Researcher: The target is an AbiTii domain-containing protein from Eubacteriales: MEVPEYRRISGQSFCSYIKGTMSRFLKYSNVPLSLGNMPENEREIFYYANMRESVGALKGTIHEYEKKGTSIGRIIPAEYYPYIAKCNNDMGMVIQSAEIQLNMPQILNIFPKVENKLLDILRYLEKQFGNLDELDIDVDNKSEQELKEIVNHIYVLIYNDQSVTIGNDNEFNNSNIASSIKTEN

The starting minibinder is: MKKSIDAKDSDLSKILRKIPKVFYRILIALDPDDSSNPSVRSFFRLLLFNPDVYSVDTLIDILEKFFFSKN

Predicted complex (target, then binder):
């Protein structure tokens, strides 16, 4: 399942490996991976992680990592280790572990991003239906077409944060965004 | 930097509960037979009739999944 764009977090991949001669082996730790030889679609796991956890689970994970003083990482499966060695042109590397270390500011940004997008939806709904604390919200007085336009406008808010102040209902402020969302006609 | 989210949980829950209150009625009006997204409407109905049994984080998760999950 795809995640919202703000849950796609960038990071940097690191490994530990052993490399040796006939007389001895050396250990190397926290080595940044060189992936320039790898096609872009195969590099995804080494540069990005999709944060699929619930908001509550993420907060718990962040708290545990803050307690330990470490960043959040994702284990790179061992089936990729031969590819790592090949892409570094060093088939003598024996990868012991690999992980992507994630950008913590981007992870922390998930929470305000979700909250602000939901608040923008709410502000728009209040504009369309008035005081939502009332028991008799005026949904039944709107036509099916008007309700579809309201839903379509919410999709515009979702895909373009710059459009939270989209203008009057008679015109679209950004034709590229409007055409990509409203295609049912 | 995320301390503000935790400090406002009760107020945020009251504010965000307005979304399912309105949107559930919109969904029924647009698809009265519930033919398109039956599980989503069930979640909104549960939110409306059980406001005190879930955390603000749970509410945010459900709303995020409904509005921001693409197919």
């Amino acid at each position: 399942m795809e995640v919202p764009e703000y849950r796609r977090i960038s990071g940097q991949s690191f490994c530990s490996y052993i490399k040796g001669t006939m007389s001895r082996f050396l250990k190397y730790s926290n080595v940044p991976l060189s992936l320039g030889n790898m096609p872009e679609n195969e590099r995804e796991i080494f540069y990005y992680a999709n944060m699929r956890e619930s908001v509550g689970a993420l907060k718990g994970t962040i708290h545990e990592y803050e307690k330990k003083g470490t960043s959040i990482g994702r284990i790179i499966p061992a089936e990729y280790y031969p590819y790592i060695a090949k892409c570094n042109n060093d088939m003598g590397m024996v990868i012991q572990s690999a992980e992507i270390q994630l950008n913590m500011p981007q992870i922390l940004n998930i929470f305000p991003k979700v909250e602000n997008k939901l608040l923008d939806i709410l502000r728009y709904l209040e504009k369309q239906f008035g005081n939502l604390d009332e028991l008799d919200i005026d949904v039944d007085n709107k036509s099916e077409q008007e309700l579809k336009e309201i839903v379509n406008h919410i999709y515009v808010l979702i895909y373009n944060d710059q459009s939270v102040t989209i203008g009057n209902d008679n015109e679209f402020n950004n034709s590229n965004i409007a055409s990509s969302i409203k295609t049912e006609n | 930097m995320k301390k503000s989210i935790d400090a406002k949980d009760s107020d945020l829950s009251k504010i965000l509960r307005k979304i399912p209150k309105v949107f559930y009625r919109i969904l029924i009006a647009l698809d009265p037979d519930d033919s398109s997204n039956p599980s989503v409407r069930s979640f909104f109905r549960l939110l409306l009739f059980n406001p005190d049994v879930y955390s603000v984080d749970t509410l945010i998760d459900i709303l995020e999944k409904f509005f921001f999950s693409k197919n």

How does it sit?

Modeller: Its first and third helices lay hydrophobic side chains against a mostly helical face around target Leu118, Leu122 and Ile154, with polar contacts at the edges. Every structure and binding change here is computed, not measured.

Researcher: Would L30R/E64D change binding?

Modeller: Yes, it is predicted to be far weaker, with no reliable pose. Binder Leu30 touches target Glu144 and Leu147, while binder Glu64 hydrogen-bonds to target Tyr6 and forms a salt bridge with Arg7. Aspartate may fall short of them, though the arginine could also be responsible.

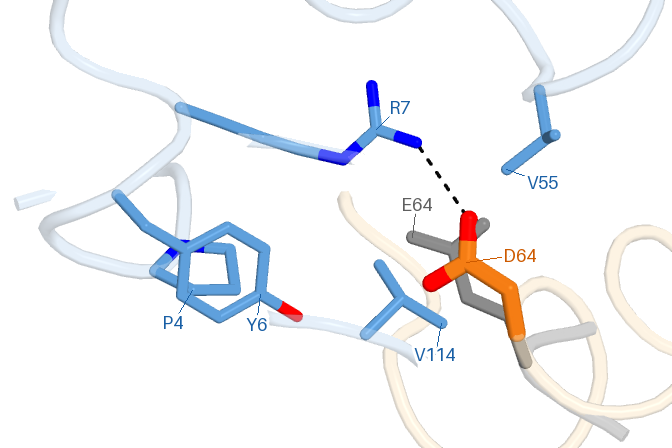
E64D near target Tyr6 and Arg7, with the old side chain gray, the new one orange and target residues blue. Each close-up shows one of several predicted models, with close polar atoms joined by dashes; the discussion ignores those that don't recur across predictions.

Researcher: True or false: R25F/A29R strengthens binding.

Modeller: True, predicted binding improves, and this becomes the baseline. Binder Phe25 gives up arginine's hydrogen bond to target Ile137 but still touches Val139. Where alanine only grazed target Leu147, Arg29 lies against it, hydrogen-bonds to the Val139 and Lys142 backbone and pairs with Asp140. A long cation plausibly suits this acidic loop, although neither mutation is isolated.

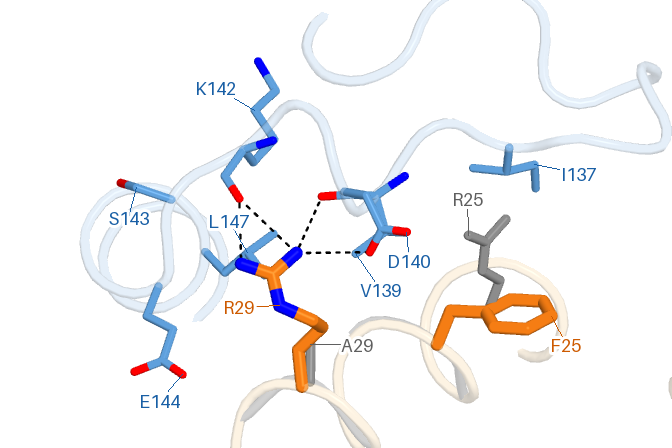
R25F/A29R beside target Ile137, Val139, Asp140, Lys142 and Leu147.

Researcher: Predict which way E64D/F67N/N71K shifts affinity.

Modeller: Sharply downward in the prediction, and the pose is uncertain. Besides shortening Glu64, it puts a small polar group in place of binder Phe67, which covers target Ile121, Ile154 and Ile158. Binder Asn71 has no lasting contact to lose.

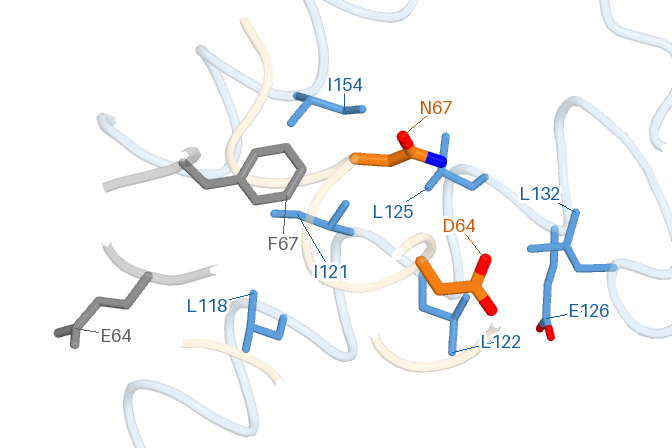
E64D/F67N laid onto the earlier pose, with target Leu118, Ile121 and Ile154.

Researcher: With L16F/E64Q, is binding tightened or loosened?

Modeller: Greatly loosened, by the look of the model, and the binder shifts. Its Phe16 loses leucine's contact with target Leu118. Gln64 keeps the hydrogen bond to target Tyr6 but, being neutral, loses the Arg7 salt bridge. Either loss could matter.

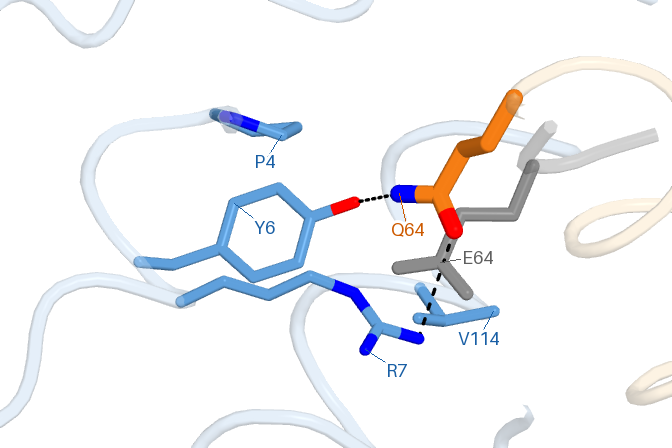
E64Q beside target Tyr6 and Arg7.

Researcher: Does binding survive I26A/R29A/E64R intact?

Modeller: No, it is expected to weaken severely, with no dependable pose. The alanines remove the side chains reaching target Phe129, Val139 and Asp140, and binder Arg64 would bring positive charge toward target Arg7.

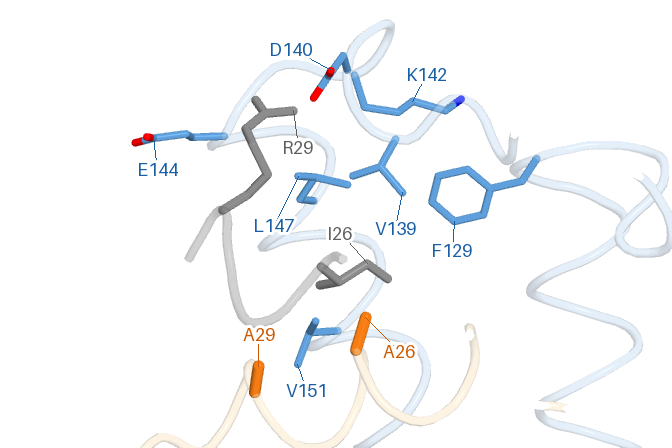
I26A/R29A laid onto the earlier pose, with target Phe129, Val139 and Asp140.

Researcher: Would K21I/D57I bind any differently from the baseline?

Modeller: Yes, more weakly in the prediction, and in a shifted pose. Binder Lys21 hydrogen-bonds to the backbone of target Leu132 and Glu134, and binder Asp57 pairs with target Lys59. Isoleucine can do neither: Ile21 just brushes target Ile137, and Ile57 keeps only Val55.

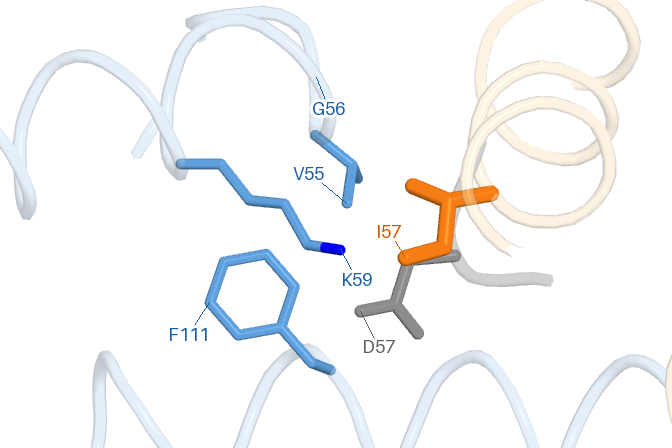
D57I near target Val55 and Lys59, with the old binder laid onto the new pose.

Researcher: True or false: V22N/N71S improves binding.

Modeller: False; computed binding is much weaker and the pose unreliable. Binder Val22 nestles among target Leu125, Phe129, Leu132 and Ile137, where a polar amide would probably be costly to bury. That makes it a likelier cause than the tail mutation.

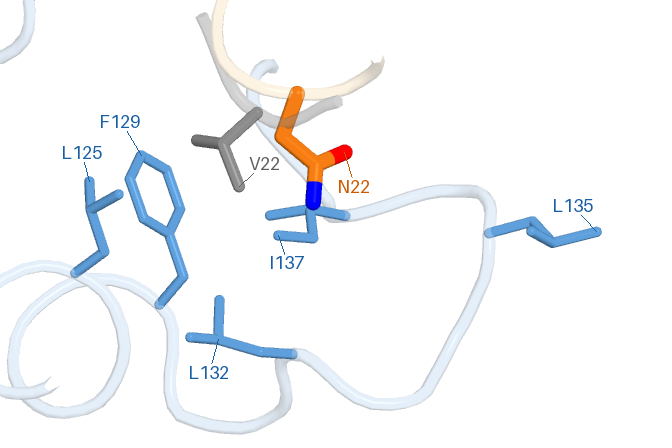
V22N among target Leu125, Phe129, Leu132 and Ile137.

Researcher: Which way does K2D/I5S/I60M move affinity?

Modeller: Neither way; predicted affinity is about unchanged, so the baseline stays. Binder positions 2 and 5 make no stable contact before or after. Met60 keeps isoleucine's contact with target Val114 and adds Glu115, without evident benefit.

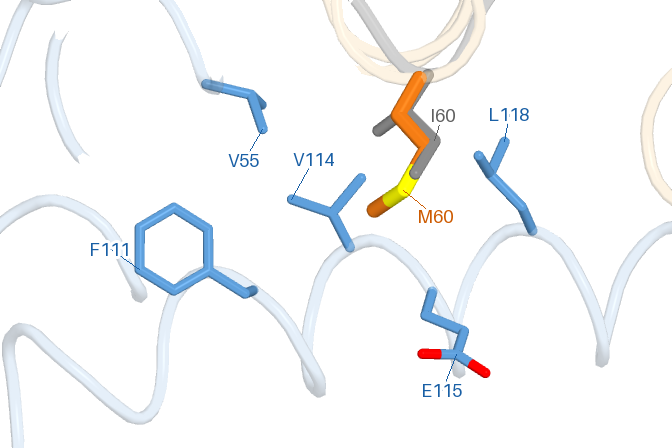
I60M near target Val114 and Glu115.

Researcher: Does I19L/E64R tighten or loosen binding?

Modeller: It loosens predicted binding greatly, leaving no trustworthy pose. Binder Ile19 rests against target Leu118, Leu122 and Leu125, and leucine keeps its hydrophobicity while altering its shape. The charge reversal facing target Arg7 seems more disruptive, but the effects are not separated.

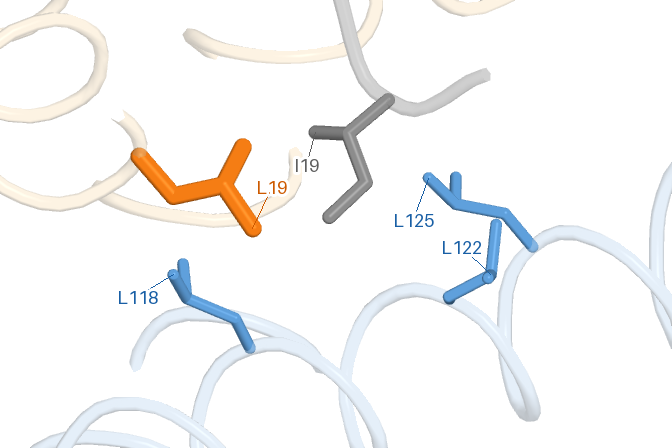
I19L laid onto the earlier pose, with target Leu118, Leu122 and Leu125.

Researcher: Does binding survive D6R/F25K/N71Q?

Modeller: Yes, and it is predicted to improve, making this the baseline. The pose shifts and the binder's N-terminal loop engages. Unlike the aspartate, Arg6 touches target Pro112 and forms a salt bridge with Glu115, despite nearby Lys59. Binder Ser4 meets target Pro112, while Ile5 and Ala7 make backbone hydrogen bonds to target Asn116 and Glu115, respectively. Lys25 adds target Ile137 to its Val139 contact, and Gln71 skims the target's N-terminus. The docked loop may explain the gain, but no single mutation can take the credit.

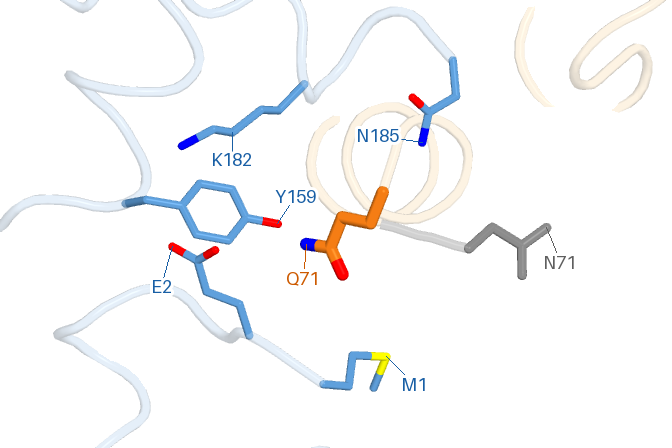
N71Q near target Met1 and Glu2, with the old binder laid onto the new pose.

Researcher: Would V56L/I60M make any difference to binding?

Modeller: Yes, modelled binding is weaker. In this baseline, binder Val56 touches target Leu118, and Ile60 reaches Val55, Val114, Leu118 and Ile158. Leu56 loses contact, Met60 meets only Val114 and Glu115, and the binder shifts, losing N-terminal loop contacts. Methionine was tolerated earlier, so either Leu56 is responsible or this pose depends more on Ile60.

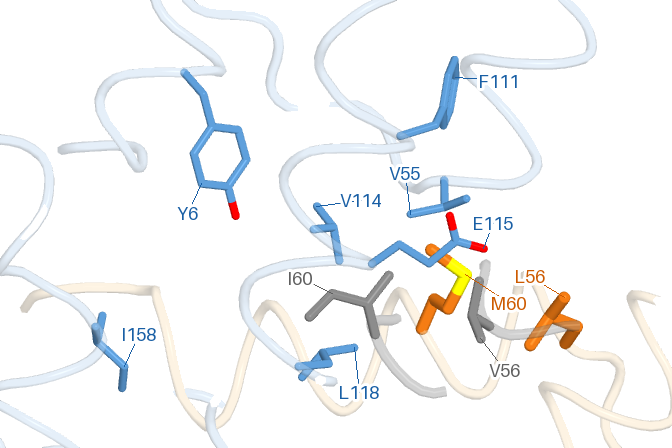
V56L/I60M near target Val55, Val114, Leu118 and Ile158.

Researcher: True or false: S4F/F49N strengthens binding.

Modeller: False; predicted binding is essentially unchanged, and the baseline stands. Binder Phe4 trades serine's hydrogen bond to target Asn109 for broader contact with Asn109, Pro112, Lys113 and Asn116, perhaps an even exchange. Binder position 49 stays out of the interface.

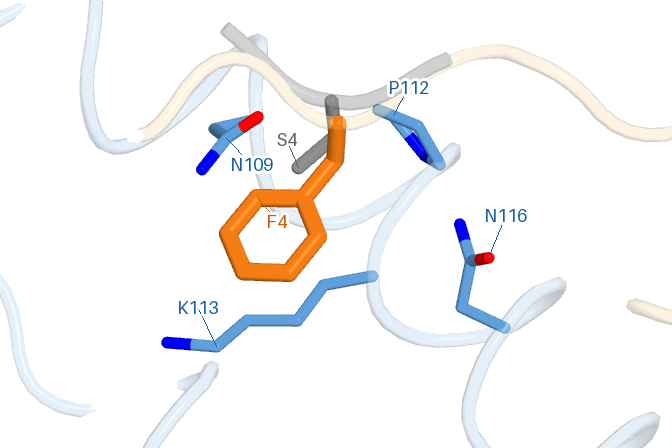
S4F beside target Asn109, Pro112, Lys113 and Asn116.

Researcher: Predict the direction of affinity with S4F/V56L/F68P.

Modeller: Downward; affinity is expected to drop. The pose shifts, and binder Phe4 and Leu56 both lack lasting contacts. Pro68 touches target Leu157 where phenylalanine touched Met1, and may distort the end of the binder's helix. V56L recurs in a weaker candidate, though again with company.

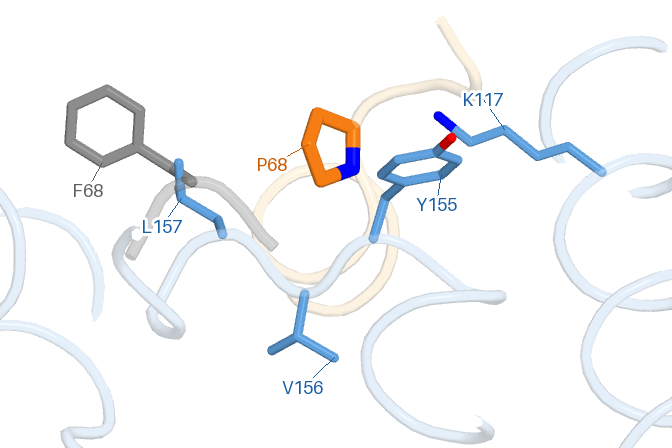
F68P near target Leu157, with the old binder laid onto the new pose.

Researcher: With R17H/D61L, is binding tighter or looser?

Modeller: Much looser, according to the model. Binder His17 loses arginine's salt bridge to target Asp133. Binder Asp61 pairs with target Arg7 and hydrogen-bonds to the Val55 backbone, whereas leucine merely touches Ser54. N-terminal loop contacts also go.

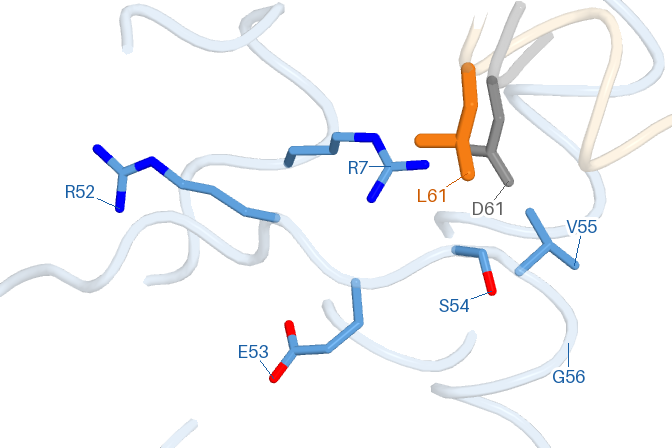
D61L near target Arg7, Ser54 and Val55.

Researcher: Does binding come through A7G/E64N intact?

Modeller: No, predicted binding weakens sharply. Binder Gly7 loses alanine's contacts with target Glu115, perhaps through added flexibility, and neighbouring loop contacts disappear. Asn64, shorter and uncharged, leaves target Tyr6 and Arg7 and hydrogen-bonds to Tyr159 instead.

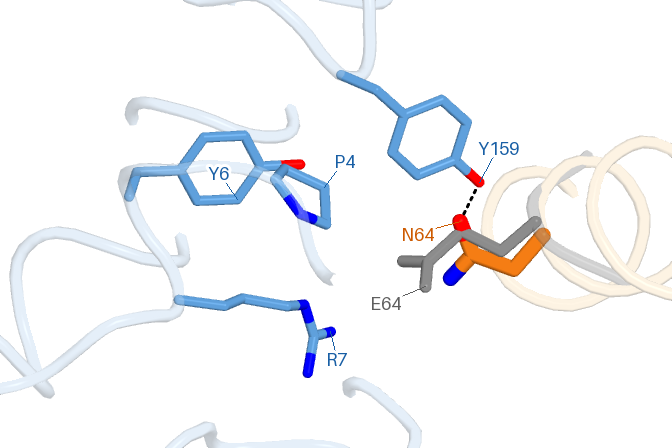
E64N with target Tyr6, Arg7 and Tyr159.

Researcher: Which design comes out best?

Modeller: The one carrying D6R/R25K/A29R/N71Q, predicted to bind far better than the start, with a confidently modelled interface: MKKSIRAKDSDLSKILRKIPKVFYKILIRLDPDDSSNPSVRSFFRLLLFNPDVYSVDTLIDILEKFFFSKQ

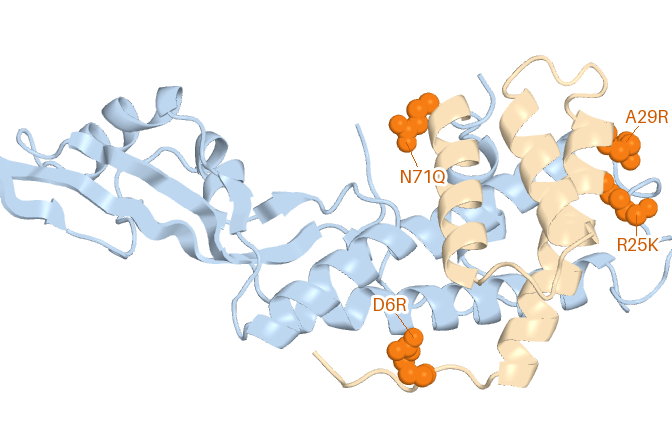
The final complex, with the target pale blue, the binder pale orange and side chains that differ from the start as orange spheres.

Researcher: What does this target want from a binder?

Modeller: The predictions favor a hydrophobic centre, with binder Ile19, Val22, Ile26, Ile60 and Phe67 covering the target surface from Val114 through Phe129 to Ile158. Around it they favor matched charges: binder Arg17, Lys21 and Arg29 along the acidic loop spanning target Asp133 to Asp140, binder Arg6 at target Glu115, binder Asp57 at target Lys59, and binder Asp61 and Glu64 at target Arg7.

Every candidate replacing Glu64 fares far worse, even with aspartate, which suggests that both reach and charge matter. Since mutations always come in combination, such assignments remain inferences. The predictions argue against polar residues at binder positions 22 and 67, hydrophobic replacements for the charged rim, and changes that dislodge the N-terminal loop.